# Fitting a helical minibinder to a peptidylprolyl isomerase

A protein surface that mixes charges, greasy side chains and exposed backbone poses a chemical problem: a partner must repay the cost of displacing water from each. Here that surface belongs to a peptidylprolyl isomerase from Polyangiaceae, possibly one domain of it, and the partner is an 88-residue minibinder. All structures and binding outcomes here are computed, with nothing measured in the laboratory.

Target sequence: MRLRLLANIIVPLVATGCCNAGSDPSQSAQPSTSAAPPAASAAPSAAETPAPAPTAERQIAGAAHILITWKGAERAPKTVTRSKEDAKKRAEEVLKQVKDGKATFEELVAKYTDDEISKAANGALGNFERNAMPPAFADATFAMEVGKTSDIVETPQGFHIIKRTR

Starting binder: QSLLEFINSIYNNFTYVIRQYLPDKEEKEKLREIADESVLELKKSKPESYEEAVELMLARFEELSKYVDPEKYKKAMEKFLDIVEENQ

Folding the sequences together gives this model.
Amino acid sequence: MRLRLLANIIVPLVATGCCNAGSDPSQSAQPSTSAAPPAASAAPSAAETPAPAPTAERQIAGAAHILITWKGAERAPKTVTRSKEDAKKRAEEVLKQVKDGKATFEELVAKYTDDEISKAANGALGNFERNAMPPAFADATFAMEVGKTSDIVETPQGFHIIKRTR
Amino acid sequence: QSLLEFINSIYNNFTYVIRQYLPDKEEKEKLREIADESVLELKKSKPESYEEAVELMLARFEELSKYVDPEKYKKAMEKFLDIVEENQ
């Protein structure tokens, strides 16, 4: 009921319910002699991004992360002024503390993360399909066992230390 | 998963939809910035249920529809809703 009904308020009617007309069977059941309408008037203008593989075998993961970014990285907060080189050194310091076990992952999120959206949830990003994350992030997450923490992973947004939670 | 984690999941899946179905890089960055603000405002409103969180996010996402091609927006929203239902 709930999500689909809410969508009807926001998305104009997209019901493609294939309705058979009920009572008057129109029988243009000529054997189809061919004649699909000529459809190839124009290629799609841009590459529609390759559709994600929509099979029933979607893989879902959950993760938390610590983001260390630099000035000029994709979507870097305006408060971040460090260089990429300094961001890498800072990420290495965080990874060392993760490996030392001296601080919890959650403490390191609170102290170091530049990702304000995940900060209040101890770095948690929730659940996602592989294609919902940047490729390097997704590859690292899906390659490690649940409960493990990655080495440093670089994306256009910054350096990530990833903890797989699902 | 906690309500805050669910909100982050909604946000991350929406940014995926932006990446897959929406226009060029500058417009994607603009839409991502608006989506980030919407999530932070949603967290400030302190929704009390998963249904309320989704309702508020969908209302904000409708405001974003003016920046996209209507057909691509429709496909994007259908995919997004499928993901949200699957990730509960």

Each mutant makes swaps in the template, the best binder so far, and is compared with it.

## 1. D36E, E86L, N87I

What do D36E in helix 2 and E86L and N87I in helix 4 do?

Computed binding goes up, and this mutant becomes the template. Leu86 loses a salt bridge to target Arg58 but escapes Glu129's like charge and reaches Ile60. In a shifted pose, Ile87 still meets target Asn127, and Glu36 keeps the bridge to target Arg75. Better nonpolar packing may contribute, though no swap is isolated.

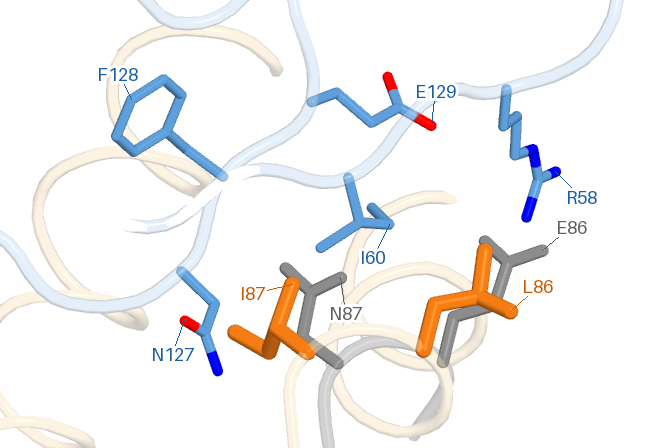
N87I and E86L (old side chains gray, new orange) with target Arg58, Ile60 and Asn127 (blue). Here and below, any dashes link polar atoms that lie close in one sampled model; the text counts only contacts that most of the models share.

## 2. K79E

What follows from reversing a helix 4 charge with K79E?

Predicted affinity is much higher, and the swap is kept. Lys79 sat near the positive target Arg58, whereas Glu79 forms a salt bridge with it, probably turning repulsion into attraction. Binder Ile83 and Ile87 also gain packing.

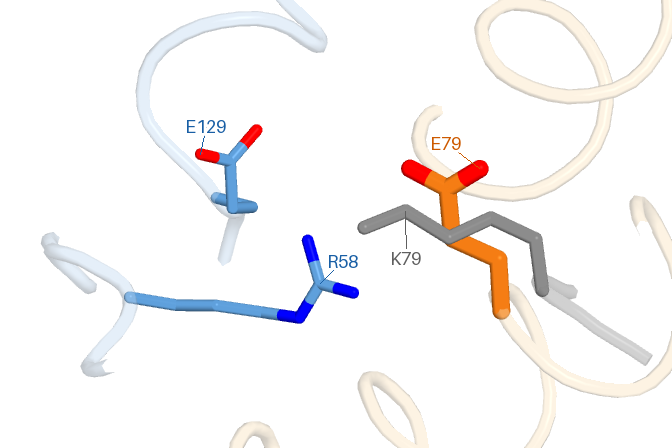
K79E with target Arg58 and Glu129.

## 3. N8L, R32E, K74F

How do N8L, R32E and K74F, in helices 1, 2 and 4, fare?

Computed binding drops sharply, and the mutant cannot be placed reliably. Asn8 had hydrogen-bonded to the backbone of target Ala124, Arg32 lay against target Arg75, and Lys74 had no lasting partner. Leucine's side chain cannot make that hydrogen bond, one possible cause.

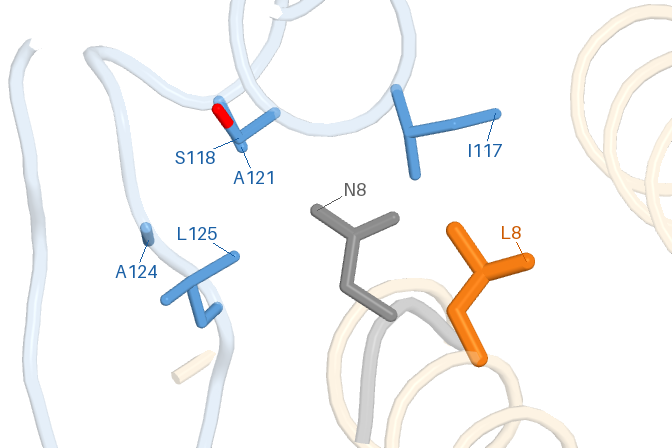
N8L overlaid on the template pose, with target Ala124 and Leu125.

## 4. Y11F, E36D, K43A, I83K

What about Y11F in helix 1, E36D and K43A in helix 2, and I83K in helix 4?

The modelled interaction gets weaker. Tyr11's packing and Lys43's hydrogen bond, both involving target Ile117, disappear as the pose shifts. Asp36 rests against that isoleucine and Lys83 pairs with target Glu129, apparently without making up the loss.

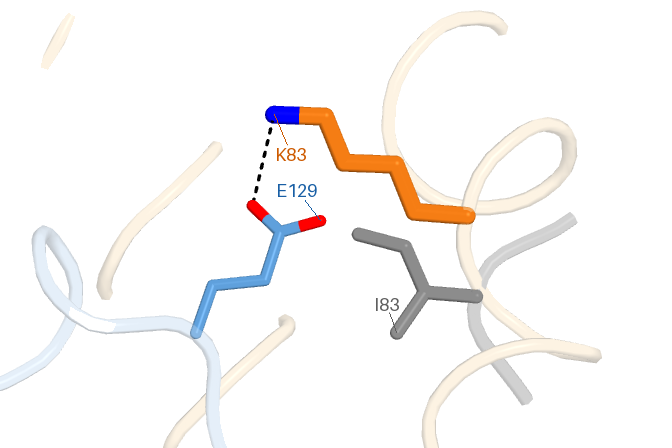
I83K with target Glu129, the old binder overlaid on the new pose.

## 5. Q1R, Y16F, R32K, E79H

Where does N-terminal Q1R lead when joined by the helical swaps Y16F, R32K and E79H?

Predicted affinity is far lower. His79 loses the salt bridge to target Arg58, Arg1 loses glutamine's hydrogen bonds to target Asn127, and Lys32 leaves target Arg75. Phe16 preserves the ring's packing. Mutant 2 makes the lost bridge a reasonable suspect.

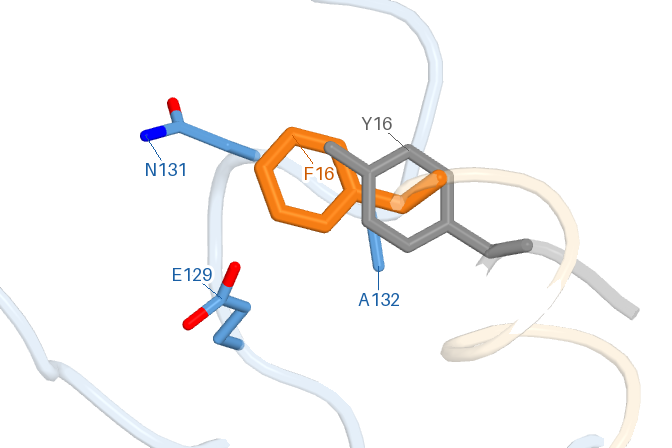
Y16F with target Glu129, Asn131 and Ala132.

## 6. E5K, N8R, R32K

What happens when E5K and N8R add positive charge to helix 1, alongside R32K?

The modelled interaction gets much weaker, leaving no trustworthy arrangement to inspect. In the template, Glu5 and Asn8 both meet target Ala124. A long arginine may be unable to reproduce asparagine's close backbone bond.

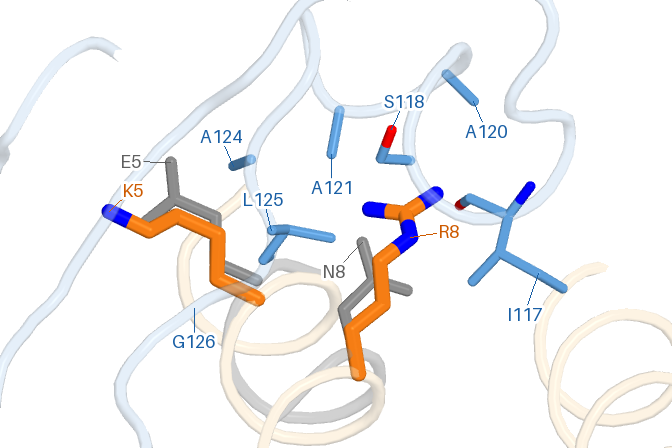
N8R and E5K overlaid on the template pose, with target Ala121, Ala124 and Leu125.

## 7. N8V

What does N8V do alone?

Computed binding goes down steeply, and the binder's placement becomes uncertain. Valine has no amide to offer the backbone of target Ala124, and its branched shape suits helices poorly. Together with the leucine and arginine mutants, this suggests that position 8 needs a compact hydrogen-bonding group.

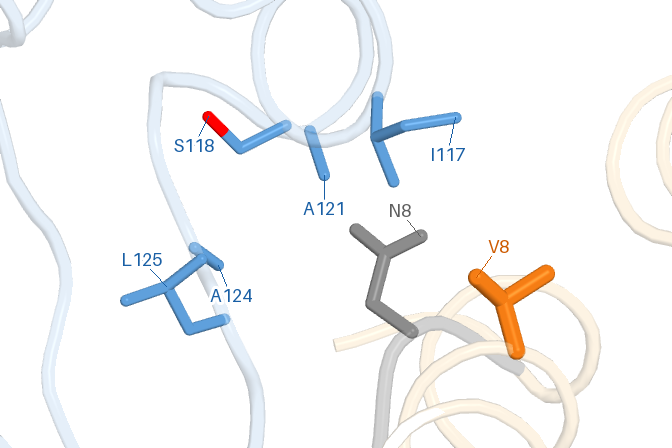
N8V overlaid on the template pose, with target Ala124 and Leu125.

## 8. Q1L, N13E, K74N, L81F

How do Q1L and helix 1's N13E combine with K74N and L81F in helix 4?

Predicted affinity is much lower. Leu1 and Glu13 both lose hydrogen bonding to target Asn127, and Glu13 brings a like charge near target Glu129. These costs seem to outweigh Phe81's new packing against target Leu6, Ala7 and Ile10 in the shifted pose.

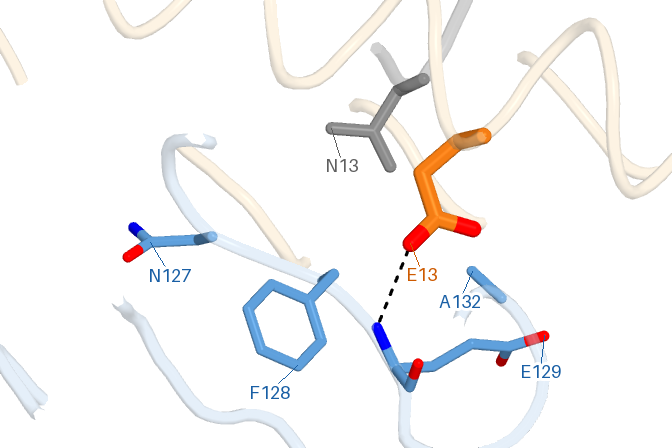
N13E with target Asn127, Phe128 and Glu129.

## 9. N8V, S9F, Q88Y

What if N8V comes with neighboring S9F and C-terminal Q88Y?

Computed binding falls a long way, with no dependable pose. Ser9 had bonded to the backbone of target Asn127, which Gln88 only grazed. N8V alone does comparable damage, so the aromatic swaps cannot be judged separately.

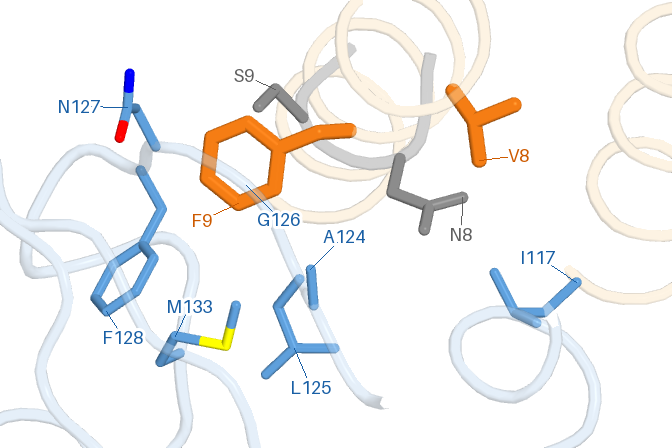
S9F and N8V overlaid on the template pose, with target Ala124, Gly126 and Asn127.

## 10. N12F, Y16T, R19W, E51Q

What comes of N12F, Y16T and R19W in helix 1, plus E51Q in helix 3?

The modelled interaction weakens. As the pose shifts, Phe12 trades a hydrogen bond to target Leu125's backbone for wider packing. Thr16 bonds to target Ala132 but leaves Asn131, while binder Trp19 and Gln51 make little or no contact. The trade at position 12 may be unfavorable.

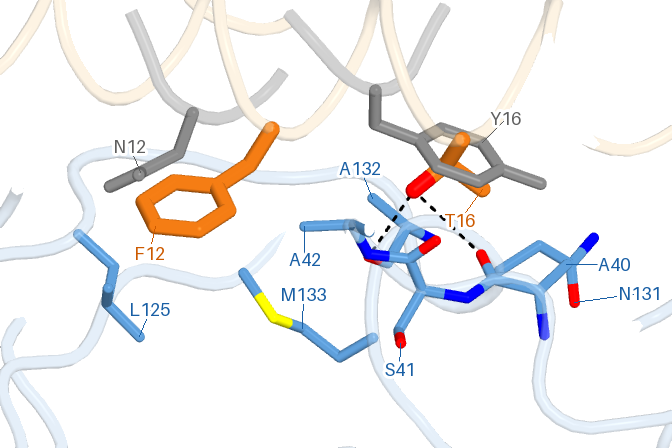
N12F and Y16T with target Leu125, Asn131, Ala132 and Met133.

## 11. R19V

Does R19V in helix 1 matter?

Predicted affinity is about the same, so the template stays. Arg19 lay near the like charge of target Arg75, and valine finds no partner. That repulsion was presumably mild.

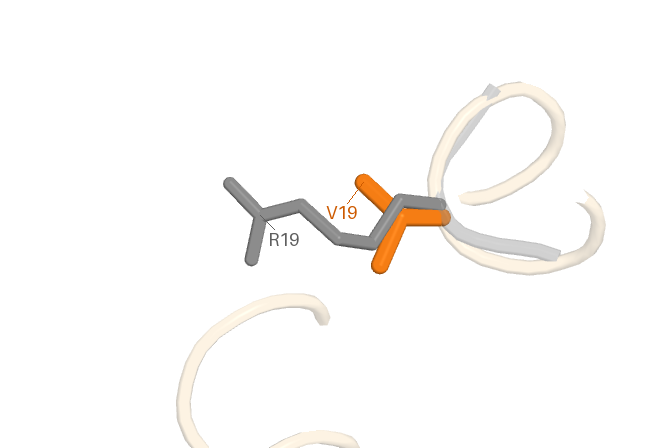
R19V, the old binder overlaid on the new pose, with no target residue near enough to draw.

## 12. E51S

What does shortening a helix 3 side chain with E51S do?

Computed binding holds roughly level, and the swap is not kept. Glu51 only brushed the target's N-terminus, so serine probably has little to lose by falling short of it.

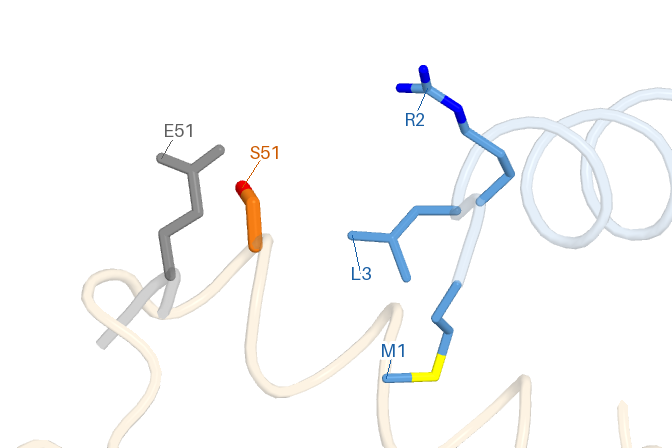
E51S with target Met1, Arg2 and Leu3.

## 13. E71D

How does E71D in helix 4 compare?

The modelled interaction is essentially unchanged, and the template stands. Neither acid contacts the target consistently.

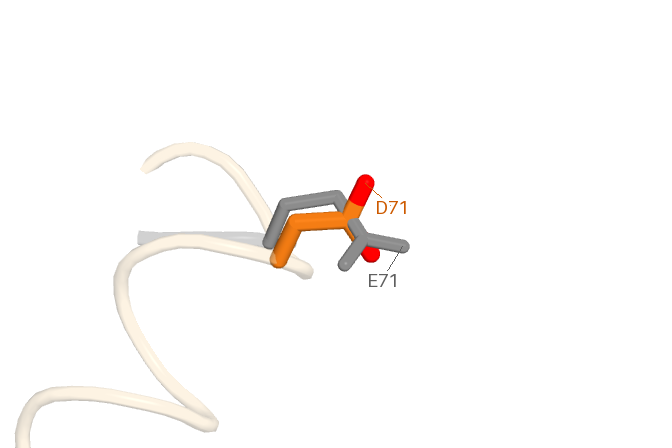
E71D, the old binder overlaid on the new pose, with no target residue in range.

## 14. I87V

What is the effect of trimming helix 4's Ile87 with I87V?

Predicted affinity hardly moves, and isoleucine stays. Despite a shifted pose, valine retains target Ile60 and Asn127 and adds Phe128. Either branched side chain seems adequate, since the hydrogen bond here uses the binder's backbone.

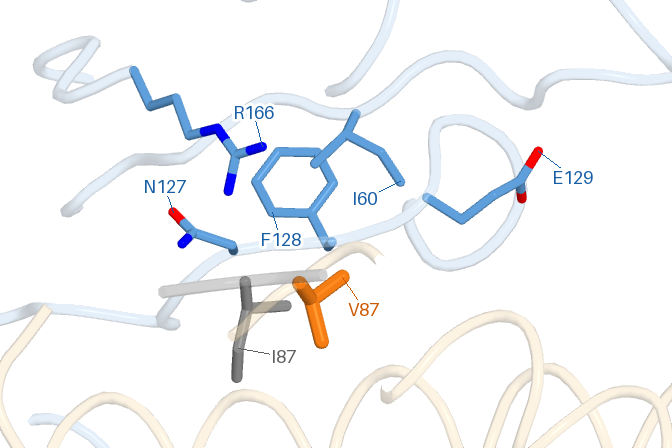
I87V with target Ile60, Asn127 and Phe128.

## 15. L22V, E33D, S38A, K43L

What do the loop swap L22V and helix 2's E33D, S38A and K43L bring?

The modelled interaction gets stronger, and all four enter the template. Leu43 replaces a hydrogen bond with packing against target Ile117 and Ala120. The pose shifts, and binder Asp33, Glu29 and Glu36 form salt bridges with target Arg75. Val22 and Ala38 remain off the interface. Either the packing or the charge pairing could explain the gain.

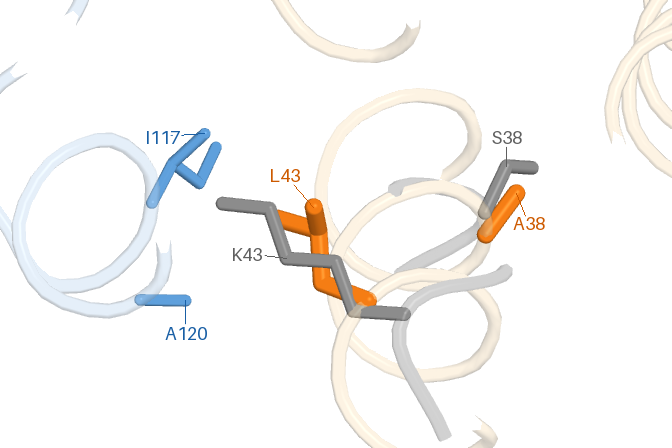
K43L and S38A with target Ile117 and Ala120, the old binder overlaid on the new pose.

## 16. L40R

How does helix 2 respond to L40R?

Computed binding goes down. Leu40 nestled against target Glu116 and Ile117, but arginine holds neither, and binder Leu43 also loses that isoleucine. The patch appears to prefer a nonpolar partner, even with an acid nearby.

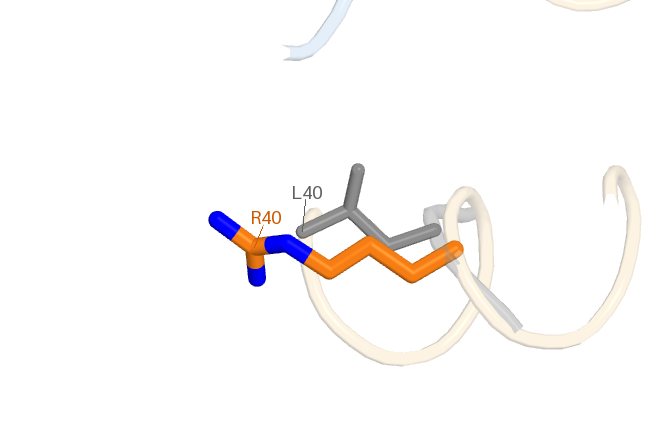
L40R, the old binder overlaid on the new pose, with no target residue close enough to show.

## 17. V54A, E79H, D82F

What results from V54A in helix 3 with E79H and D82F in helix 4?

Predicted affinity is lower. His79 and Phe82 give up salt bridges to target Arg58 and Arg4, respectively. In the shifted pose, Phe82 finds target Pro37 and Ala54 still touches target Leu6. The lost charge pairs are a likely cause.

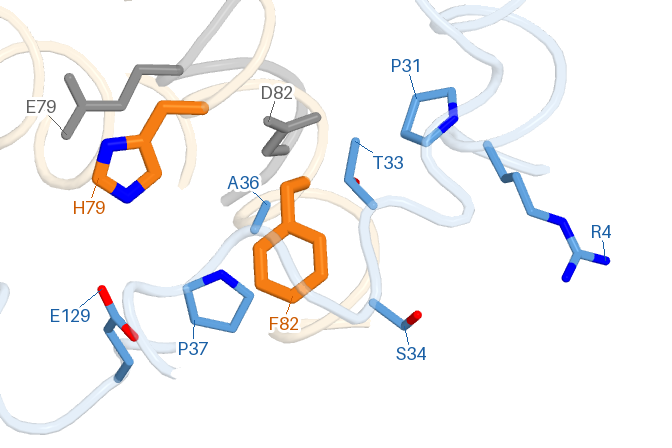
D82F and E79H with target Arg4, Pro37 and Glu129.

## What this target wants

Mutant 15 is the best overall, with predicted affinity far above the start and a confidently modelled interface. It carries L22V, E33D, D36E, S38A, K43L, K79E, E86L and N87I.

Final binder: QSLLEFINSIYNNFTYVIRQYVPDKEEKEKLRDIAEEAVLELLKSKPESYEEAVELMLARFEELSKYVDPEKYKKAMEEFLDIVELIQ

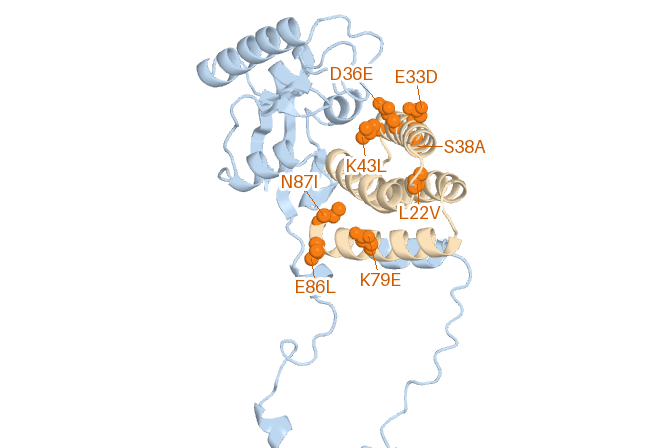
The final complex, target pale blue and binder pale orange, with side chains that differ from the start as orange spheres.

The predictions favor small, neutral hydrogen-bonding residues on helix 1, where Asn8, Ser9, Asn12 and Asn13 follow the target backbone from Ala124 to Glu129. Of these, only Asn8 is tested alone. They also favor acids facing target arginines: most clearly Glu79 for Arg58, then positions 29, 33 and 36 for Arg75, and 82 and 85 for Arg4.

Hydrophobic packing completes the modelled interface, with Tyr11, Leu40 and Leu43 around target Ile117, and Leu86 and isoleucine or valine at 87 against target Ile60. Binder positions 19, 51 and 71 tolerate the single swaps tried. The predictions argue against replacing Asn8, putting arginine at 40 or removing the acid at 79.